The site on this target, a four-helix bundle protein from Chloroflexota, mixes exposed aromatic rings with charged side chains, most of them basic. A binder has to cover the rings while leaving the neighbouring charges with either a partner or access to water.

The target sequence is: MPVQSLEEIEIFKLAEEISDKWWNIVSSWSPFAKDTIGKQLVRAVDSIGANIAESYGRYHFAEKINHLYYSRGSLYEAKFFARRALKRKLVDQATYDNMLGDLSKLAPMLNAYIKSKRTQKKNA

The starting antibody Fv is: VH: QVQLQQWGAGLLKPSETLSLTCAVYGGSISGYIWSWIRQPPGKGLEWIGEIDIFGDLDYNPSLKSRVTISVDTSKNQFSLKLSSVTAADTAVYYCARYDFRADGFGAQNWGQGTLVTVSS VL: DVVMTQSPLSLPVTPGEPASISCRSSQSLVDELGMYMFDWYLQKPGQSPQLLIYLLDVQASGVPDRFSGSGSGTDFTLKISRVEAEDVGVYYCMQGTHSPKTFGQGTKVEIK

In silico complex, binder last:
Amino acid sequence: MPVQSLEEIEIFKLAEEISDKWWNIVSSWSPFAKDTIGKQLVRAVDSIGANIAESYGRYHFAEKINHLYYSRGSLYEAKFFARRALKRKLVDQATYDNMLGDLSKLAPMLNAYIKSKRTQKKNA
Amino acid sequence: QVQLQQWGAGLLKPSETLSLTCAVYGGSISGYIWSWIRQPPGKGLEWIGEIDIFGDLDYNPSLKSRVTISVDTSKNQFSLKLSSVTAADTAVYYCARYDFRADGFGAQNWGQGTLVTVSS
Amino acid sequence: DVVMTQSPLSLPVTPGEPASISCRSSQSLVDELGMYMFDWYLQKPGQSPQLLIYLLDVQASGVPDRFSGSGSGTDFTLKISRVEAEDVGVYYCMQGTHSPKTFGQGTKVEIK
């Protein structure tokens, strides 16, 4: 049976697209904003994909599932810093709503992927 | 390993101000959300409020006019003040560290609790 | 405020057998991301509360696999697959989707 590469996994591809989009948002900010909220926000959004990659590289289903949970937790971390960026006027409301939309696309896909891995764990 | 140690006066008269302090050991106060929760004797838990990593406050609306939460980074401590207390404020008060990081979420560390009794 | 209603309020258990605690919210707890800011806490006799489950179904660090959380909308469940004597105490659900954060009234689990 063919093994799907990490780069072919739909949730990983979307996470990388979102990470690149948020990088571009941050890259226009002042040096002070980049060095404070900006790097925290980029780290948080990059962690979504990084935890999917970590899950992919793990052998045991329990470890795979834990890293997918960490990826899901990173959605909330990214939301937290995006909200801070809005309050500090580094993004306007329309940009913030779009950033929430990005996270909202990932959440149901990530939940479906977690459910799939839980099923595989039970059947193993 | 992070530990929370709390203290403050345990016996108050009506109209006084409750004042509790929570010290953080084995970690920095920076980078986390700090919460206060209380539990009246024999009853359940009530969230009082919290202060986030940027100093933004969120208070239970039922207490908002009387509650102040603050952080002293130089002492690695945060505090609760509740003004104009009544017997209804008698409870065990807990401080907690709320984590929002990907690998550790929720109120994972709690102080030992401080019983505050407001006399009738 | 969101009211969280637990059932049962008292749950006598026999070690080795499964147990289940229900929590129902007065409002849907799904947030704008389609996820749940929903936790379970255990307060053992004479102790501070401790986190068991966060974000609906994720076990906190050091929590045994016998504890699991599930639910959707307004209906949530904590399951203990095989109760042990150390599991006694009061279990609280908590929602953080809506401000203020609110707890259920507690379920006292004790050995019968």

Binder residues are marked VH or VL, all others belong to the target, and numbering runs sequentially along each chain. The structures are models, and every effect on binding is a computed estimate that no experiment has checked.

## Arginine at VH 54

What does VH F54R do where the phenylalanine rests against I37, F80, F81, R84 and R88? Predicted affinity is lower than for the starting design, which stays the running best. The variant cannot be placed reliably on the target. A positive charge probably sits badly beside two target arginines.

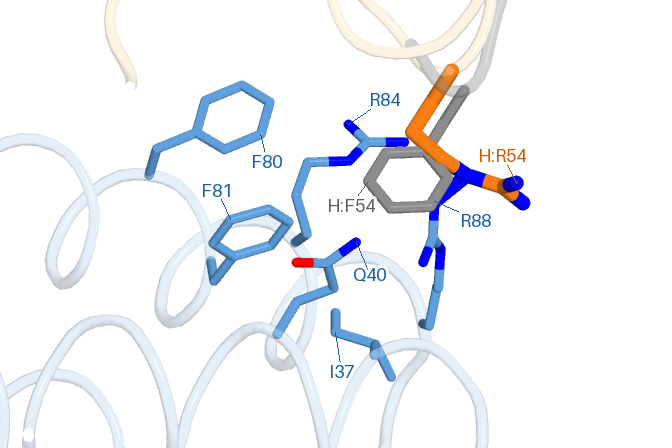
VH F54R near F80, F81, R84 and R88, with the old side chain gray, the new one orange and target residues blue. Only one of the repeated predictions is pictured each time, with dashes for its possible hydrogen bonds; the text counts only contacts that most of the models share.

## Tryptophan at VL 37

How does VL M37W fare, given that the methionine lies against Y76? It scores below the running best, and its position on the target is uncertain. Several binder side chains surround Y76, so a rigid indole may not fit where flexible methionine does.

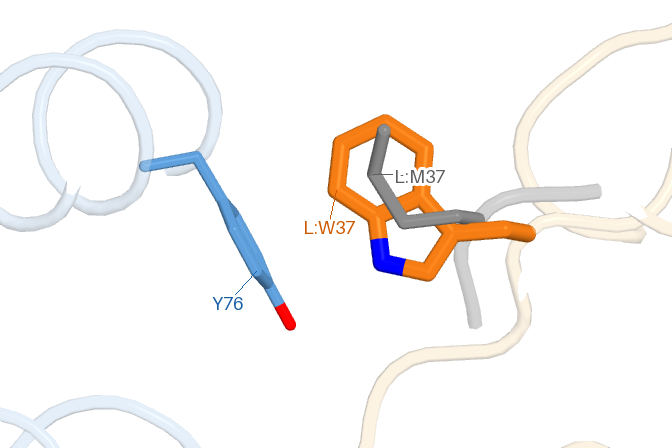
VL M37W beside target Y76.

## VH 101 and VL 31

What follows from combining VH R101N with VL D31I? The arginine forms a salt bridge with E77, though close to the like-charged R43, and the aspartate touches and hydrogen-bonds to Y76. The modelled interaction gets much weaker, with no dependable pose. Losing either polar link could be responsible, and this variant cannot separate them.

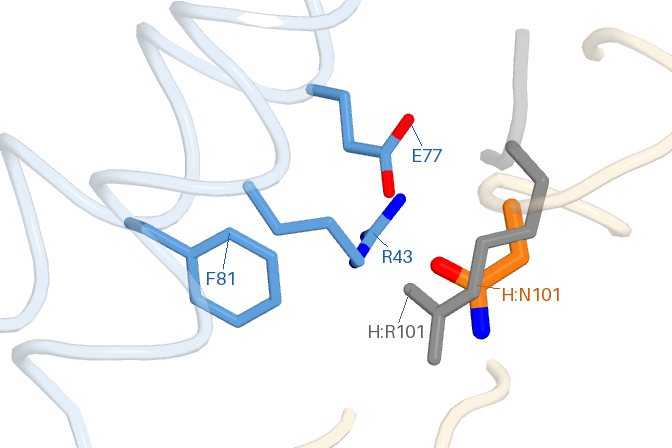
VH R101N near R43, E77 and F81, with the variant laid onto the earlier design's pose.

## Tryptophan at VL 32

What happens with VL E32W, replacing a glutamate that pairs with K79 and makes a backbone hydrogen bond with S104? The variant is a far poorer predicted binder and has no well-defined placement. Tryptophan cannot balance the lysine's charge, which is a likely cause.

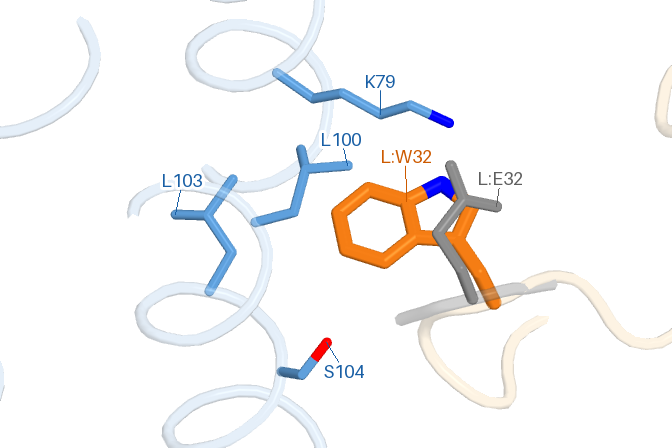
VL E32W among K79, L100, L103 and S104.

## Aspartate at VH 100

How does VH F100D affect a position that nestles against E77, F80 and F81? It is predicted to diminish binding sharply, and the complex becomes uncertain. Aspartate presumably fails to cover the two rings while also bringing negative charge close to E77.

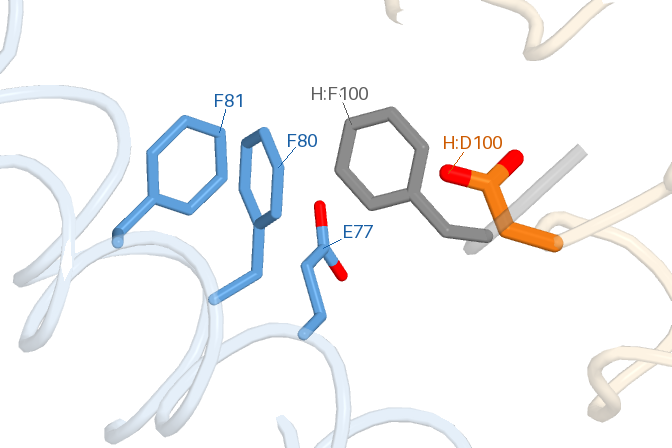
VH F100D beside E77, F80 and F81.

## Tyrosine at VL 33

What does VL L33Y change, where leucine fits between Y76, K79 and L103? Predicted affinity is much lower, and the model finds no convincing arrangement. A long, flat ring may be too large for the space that leucine fills between the helices.

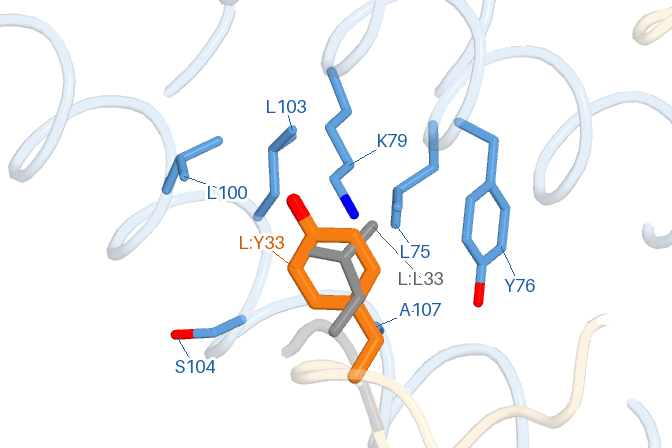
VL L33Y among Y76, K79, L103 and nearby target residues.

## Threonine at VL 31

How does VL D31T compare with the aspartate that contacts and hydrogen-bonds to Y76? It scores far below the running best, without a trustworthy pose. Threonine can hydrogen-bond too, but like the isoleucine tried earlier it is neutral and branches near the backbone. The carboxylate's charge or reach therefore seems to matter.

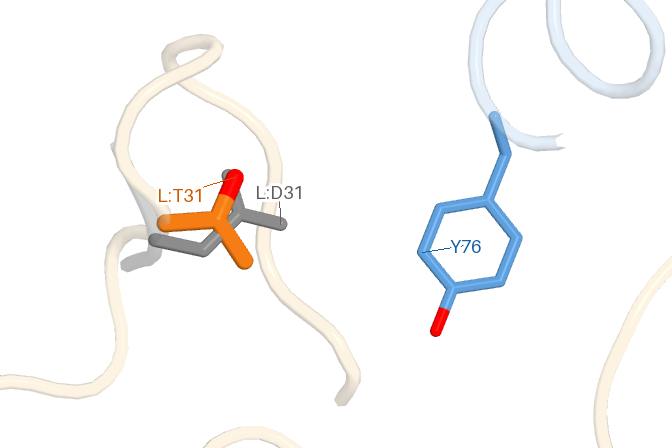
VL D31T beside target Y76.

## Methionine at VH 102

What comes of VH A102M, where alanine touches Y70 and S74 and its backbone hydrogen-bonds to E77? The modelled interaction gets far weaker, and the fit is unresolved. The loop runs close to the helix here, so a longer side chain could push it away and break that bond.

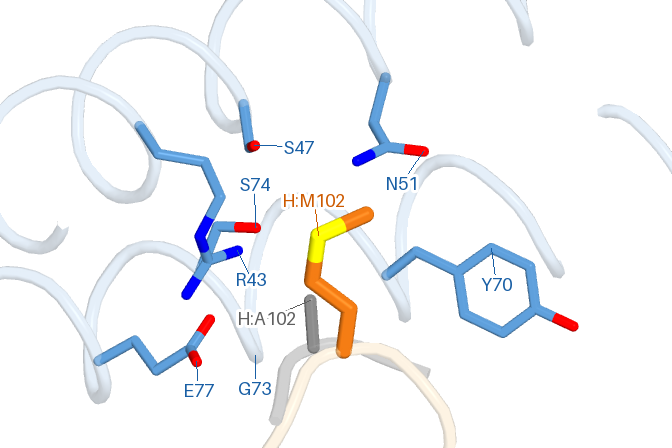
VH A102M near Y70, G73, S74 and E77.

## Isoleucine at VL 57

What is the effect of VL D57I on a residue that forms salt bridges with both R72 and R118? Predicted affinity is much lower, and no reliable binding mode emerges. A hydrocarbon side chain offers neither arginine a countercharge, which plausibly explains the loss.

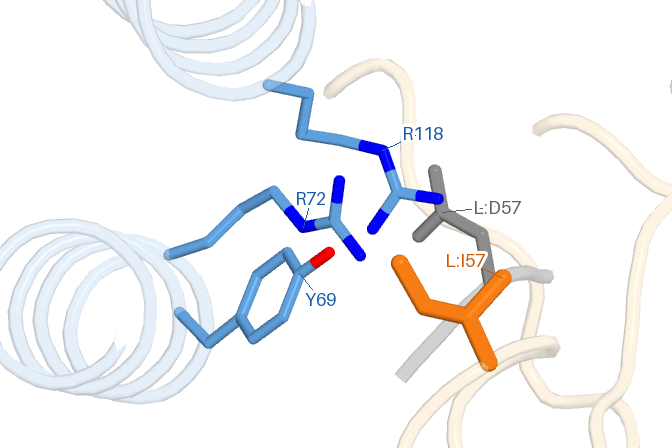
VL D57I near Y69, R72 and R118.

## Glycine at VL 36

Does VL Y36G matter when the tyrosine only grazes Y76? The variant is a poorer predicted binder. Glycine keeps the same marginal contact, so the interface offers no explanation. The tyrosine may instead support the loop carrying VL D31, VL E32 and VL L33.

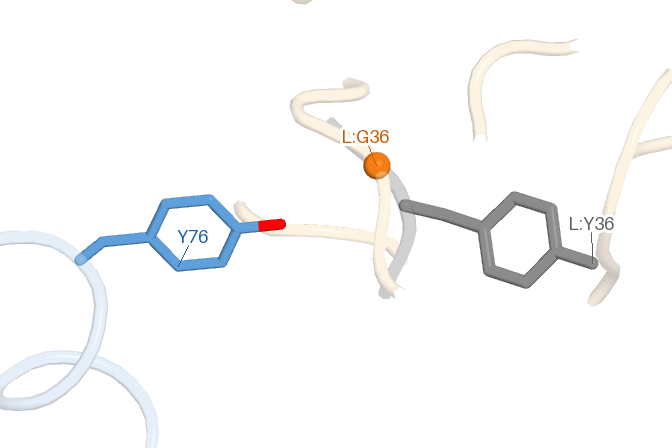
VL Y36G near target Y76.

## Asparagine at VH 100

How does VH F100N fare in place of the ring that meets E77, F80 and F81? It scores below the running best, again with a doubtful pose, though the drop is smaller than with aspartate. That suggests losing the ring is costly in itself and negative charge adds a further penalty.

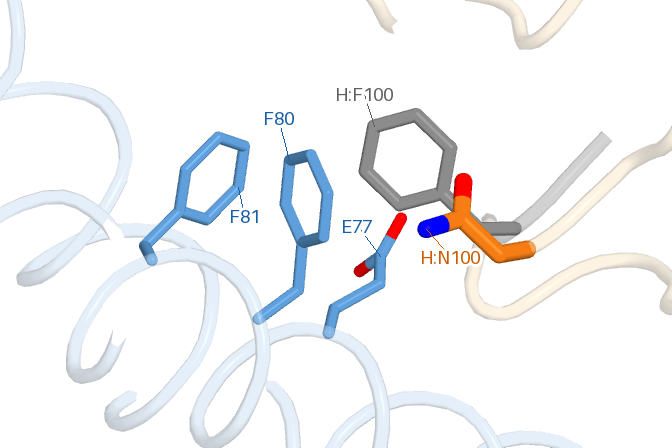
VH F100N beside E77, F80 and F81.

## Valine at VL 36

What does VL Y36V do to the tyrosine's position, in faint contact with Y76? It is predicted to diminish binding greatly, and the binder's placement becomes unclear. Both valine and glycine lack the ring that may support this loop, but the contacts do not show why valine costs more.

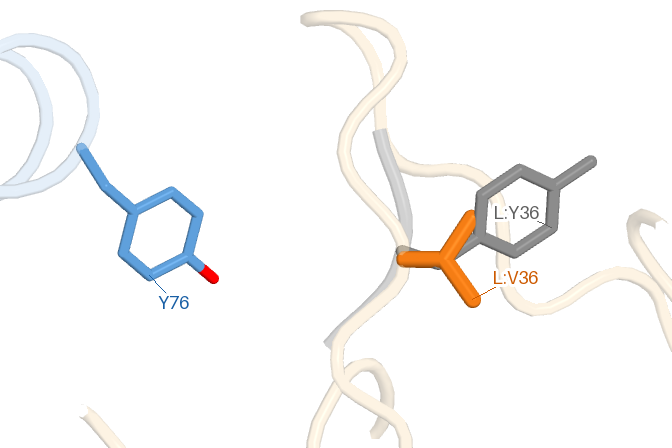
VL Y36V near target Y76.

## Leucine at VH 54

What happens when VH F54L replaces the ring lying against I37, F80, F81, R84 and R88? Predicted affinity is higher, and this variant becomes the running best. Leucine keeps I37, R84 and R88 but loses the two phenylalanines, and VH D56 loses its salt bridge with K87. These losses do not explain the gain, although leucine, unlike arginine, keeps the position nonpolar.

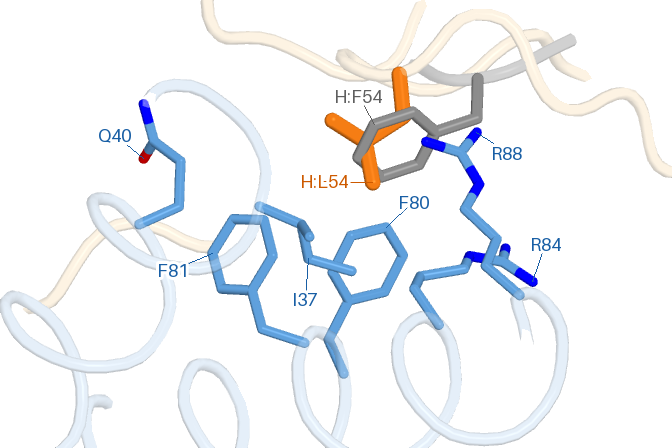
VH F54L among I37, F80, F81, R84 and R88.

## Phenylalanine at VH 33

How does adding VH I33F affect a position where isoleucine scarcely reaches F80? The modelled interaction gets stronger, and the substitution joins VH F54L in the running best. The new ring packs against F80, and VH F100 gains a contact with Y76. The larger side chain probably fills a gap over exposed aromatic surface.

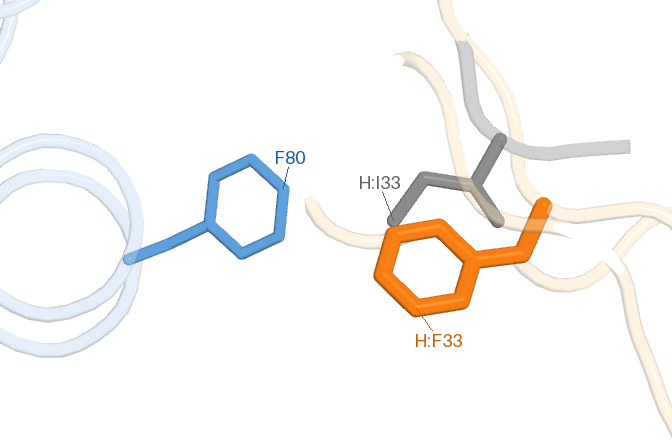
VH I33F beside target F80.

## Histidine at VL 32

What does VL E32H do where glutamate lies along K79, pairs with its charge and makes a backbone hydrogen bond with S104? It scores far below the running best. Histidine still touches K79 and hydrogen-bonds to it, but the salt bridge and the S104 bond are gone. Together with the tryptophan result, this suggests that the position needs negative charge.

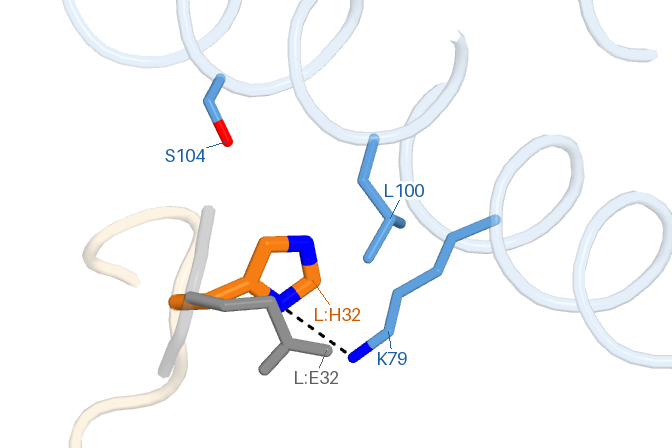
VL E32H near K79, L100 and S104.

## VH 29 and VH 54

What follows from pairing VH I29V with VH L54F? The isoleucine has no lasting target contact, while the leucine in the running best touches F80 and R84. The pair is predicted to boost binding, and both are carried forward. Valine makes no steady contact either, the restored ring adds F81 and R88, and VH D56 regains K87. Wider coverage may help, but leucine scored above phenylalanine earlier, and neither substitution can be credited alone.

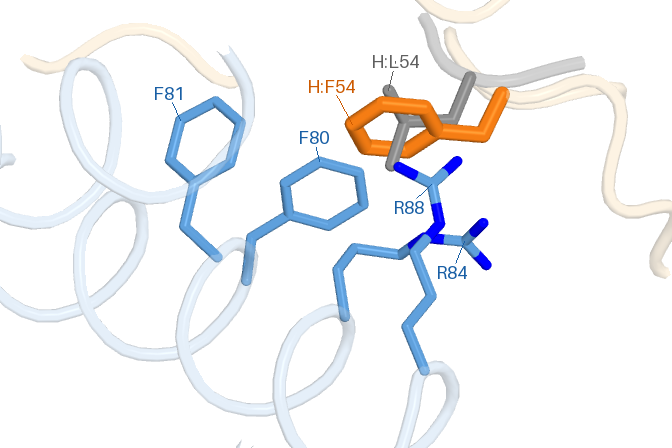
VH L54F among F80, F81, R84 and R88.

## VH 53 and VL 57

How do VH I53P and VL D57E fare together, replacing an isoleucine against F80 and F81 and an aspartate bridging R72 and R118? The variant is a much poorer predicted binder with no settled pose, so neither is kept. Proline could distort its loop, or the longer glutamate could misplace the charge, and their effects cannot be separated.

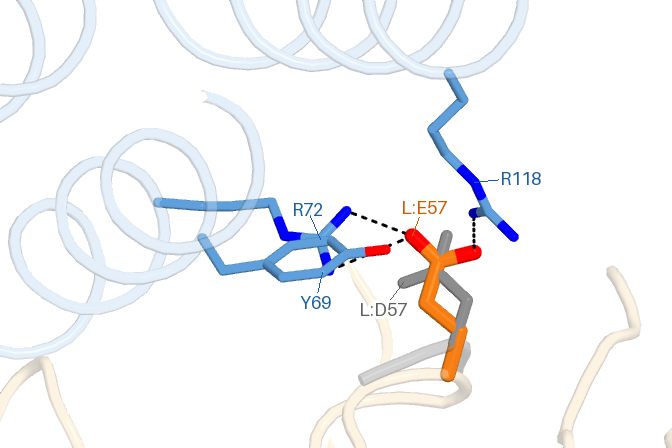
VL D57E near Y69, R72 and R118.

## What the target asks of a binder

The best design overall differs from the start by VH I29V and VH I33F, with phenylalanine back at VH 54. Its predicted affinity is much higher than the starting design's, and its interface is modelled with confidence.

Its sequence is: VH: QVQLQQWGAGLLKPSETLSLTCAVYGGSVSGYFWSWIRQPPGKGLEWIGEIDIFGDLDYNPSLKSRVTISVDTSKNQFSLKLSSVTAADTAVYYCARYDFRADGFGAQNWGQGTLVTVSS VL: DVVMTQSPLSLPVTPGEPASISCRSSQSLVDELGMYMFDWYLQKPGQSPQLLIYLLDVQASGVPDRFSGSGSGTDFTLKISRVEAEDVGVYYCMQGTHSPKTFGQGTKVEIK

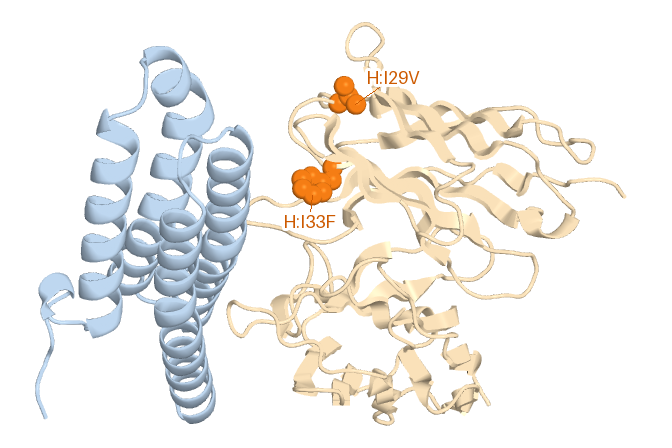
The whole final complex, with the target pale blue, the binder pale orange and side chains that differ from the start as orange spheres.

The predictions favor nonpolar cover for the target's aromatic rings. VH F33, VH I53, VH F54 and VH F100 gather around F80 and F81, with leucine also tolerated at VH 54. Around Y76 they favor keeping leucine at VL 33 and methionine at VL 37, while VH 102 appears to need a small residue against the helix.

They also favor acidic partners for the polar groups: VL D31 for Y76, VL E32 for K79, and VL D57 for R72 and R118. VH D56 pairs with R84 and K87, and VH R101 with E77, though neither was varied alone. VL Y36 is worth keeping despite its slight contact.

The changes to avoid, by these predictions, are neutralizing the acids at VL 31, 32 and 57, putting arginine at VH 54 or a small polar residue at VH 100, and adding bulk where the fit is already close. Extra bulk is favored at VH 33, where the original side chain only just reaches the target.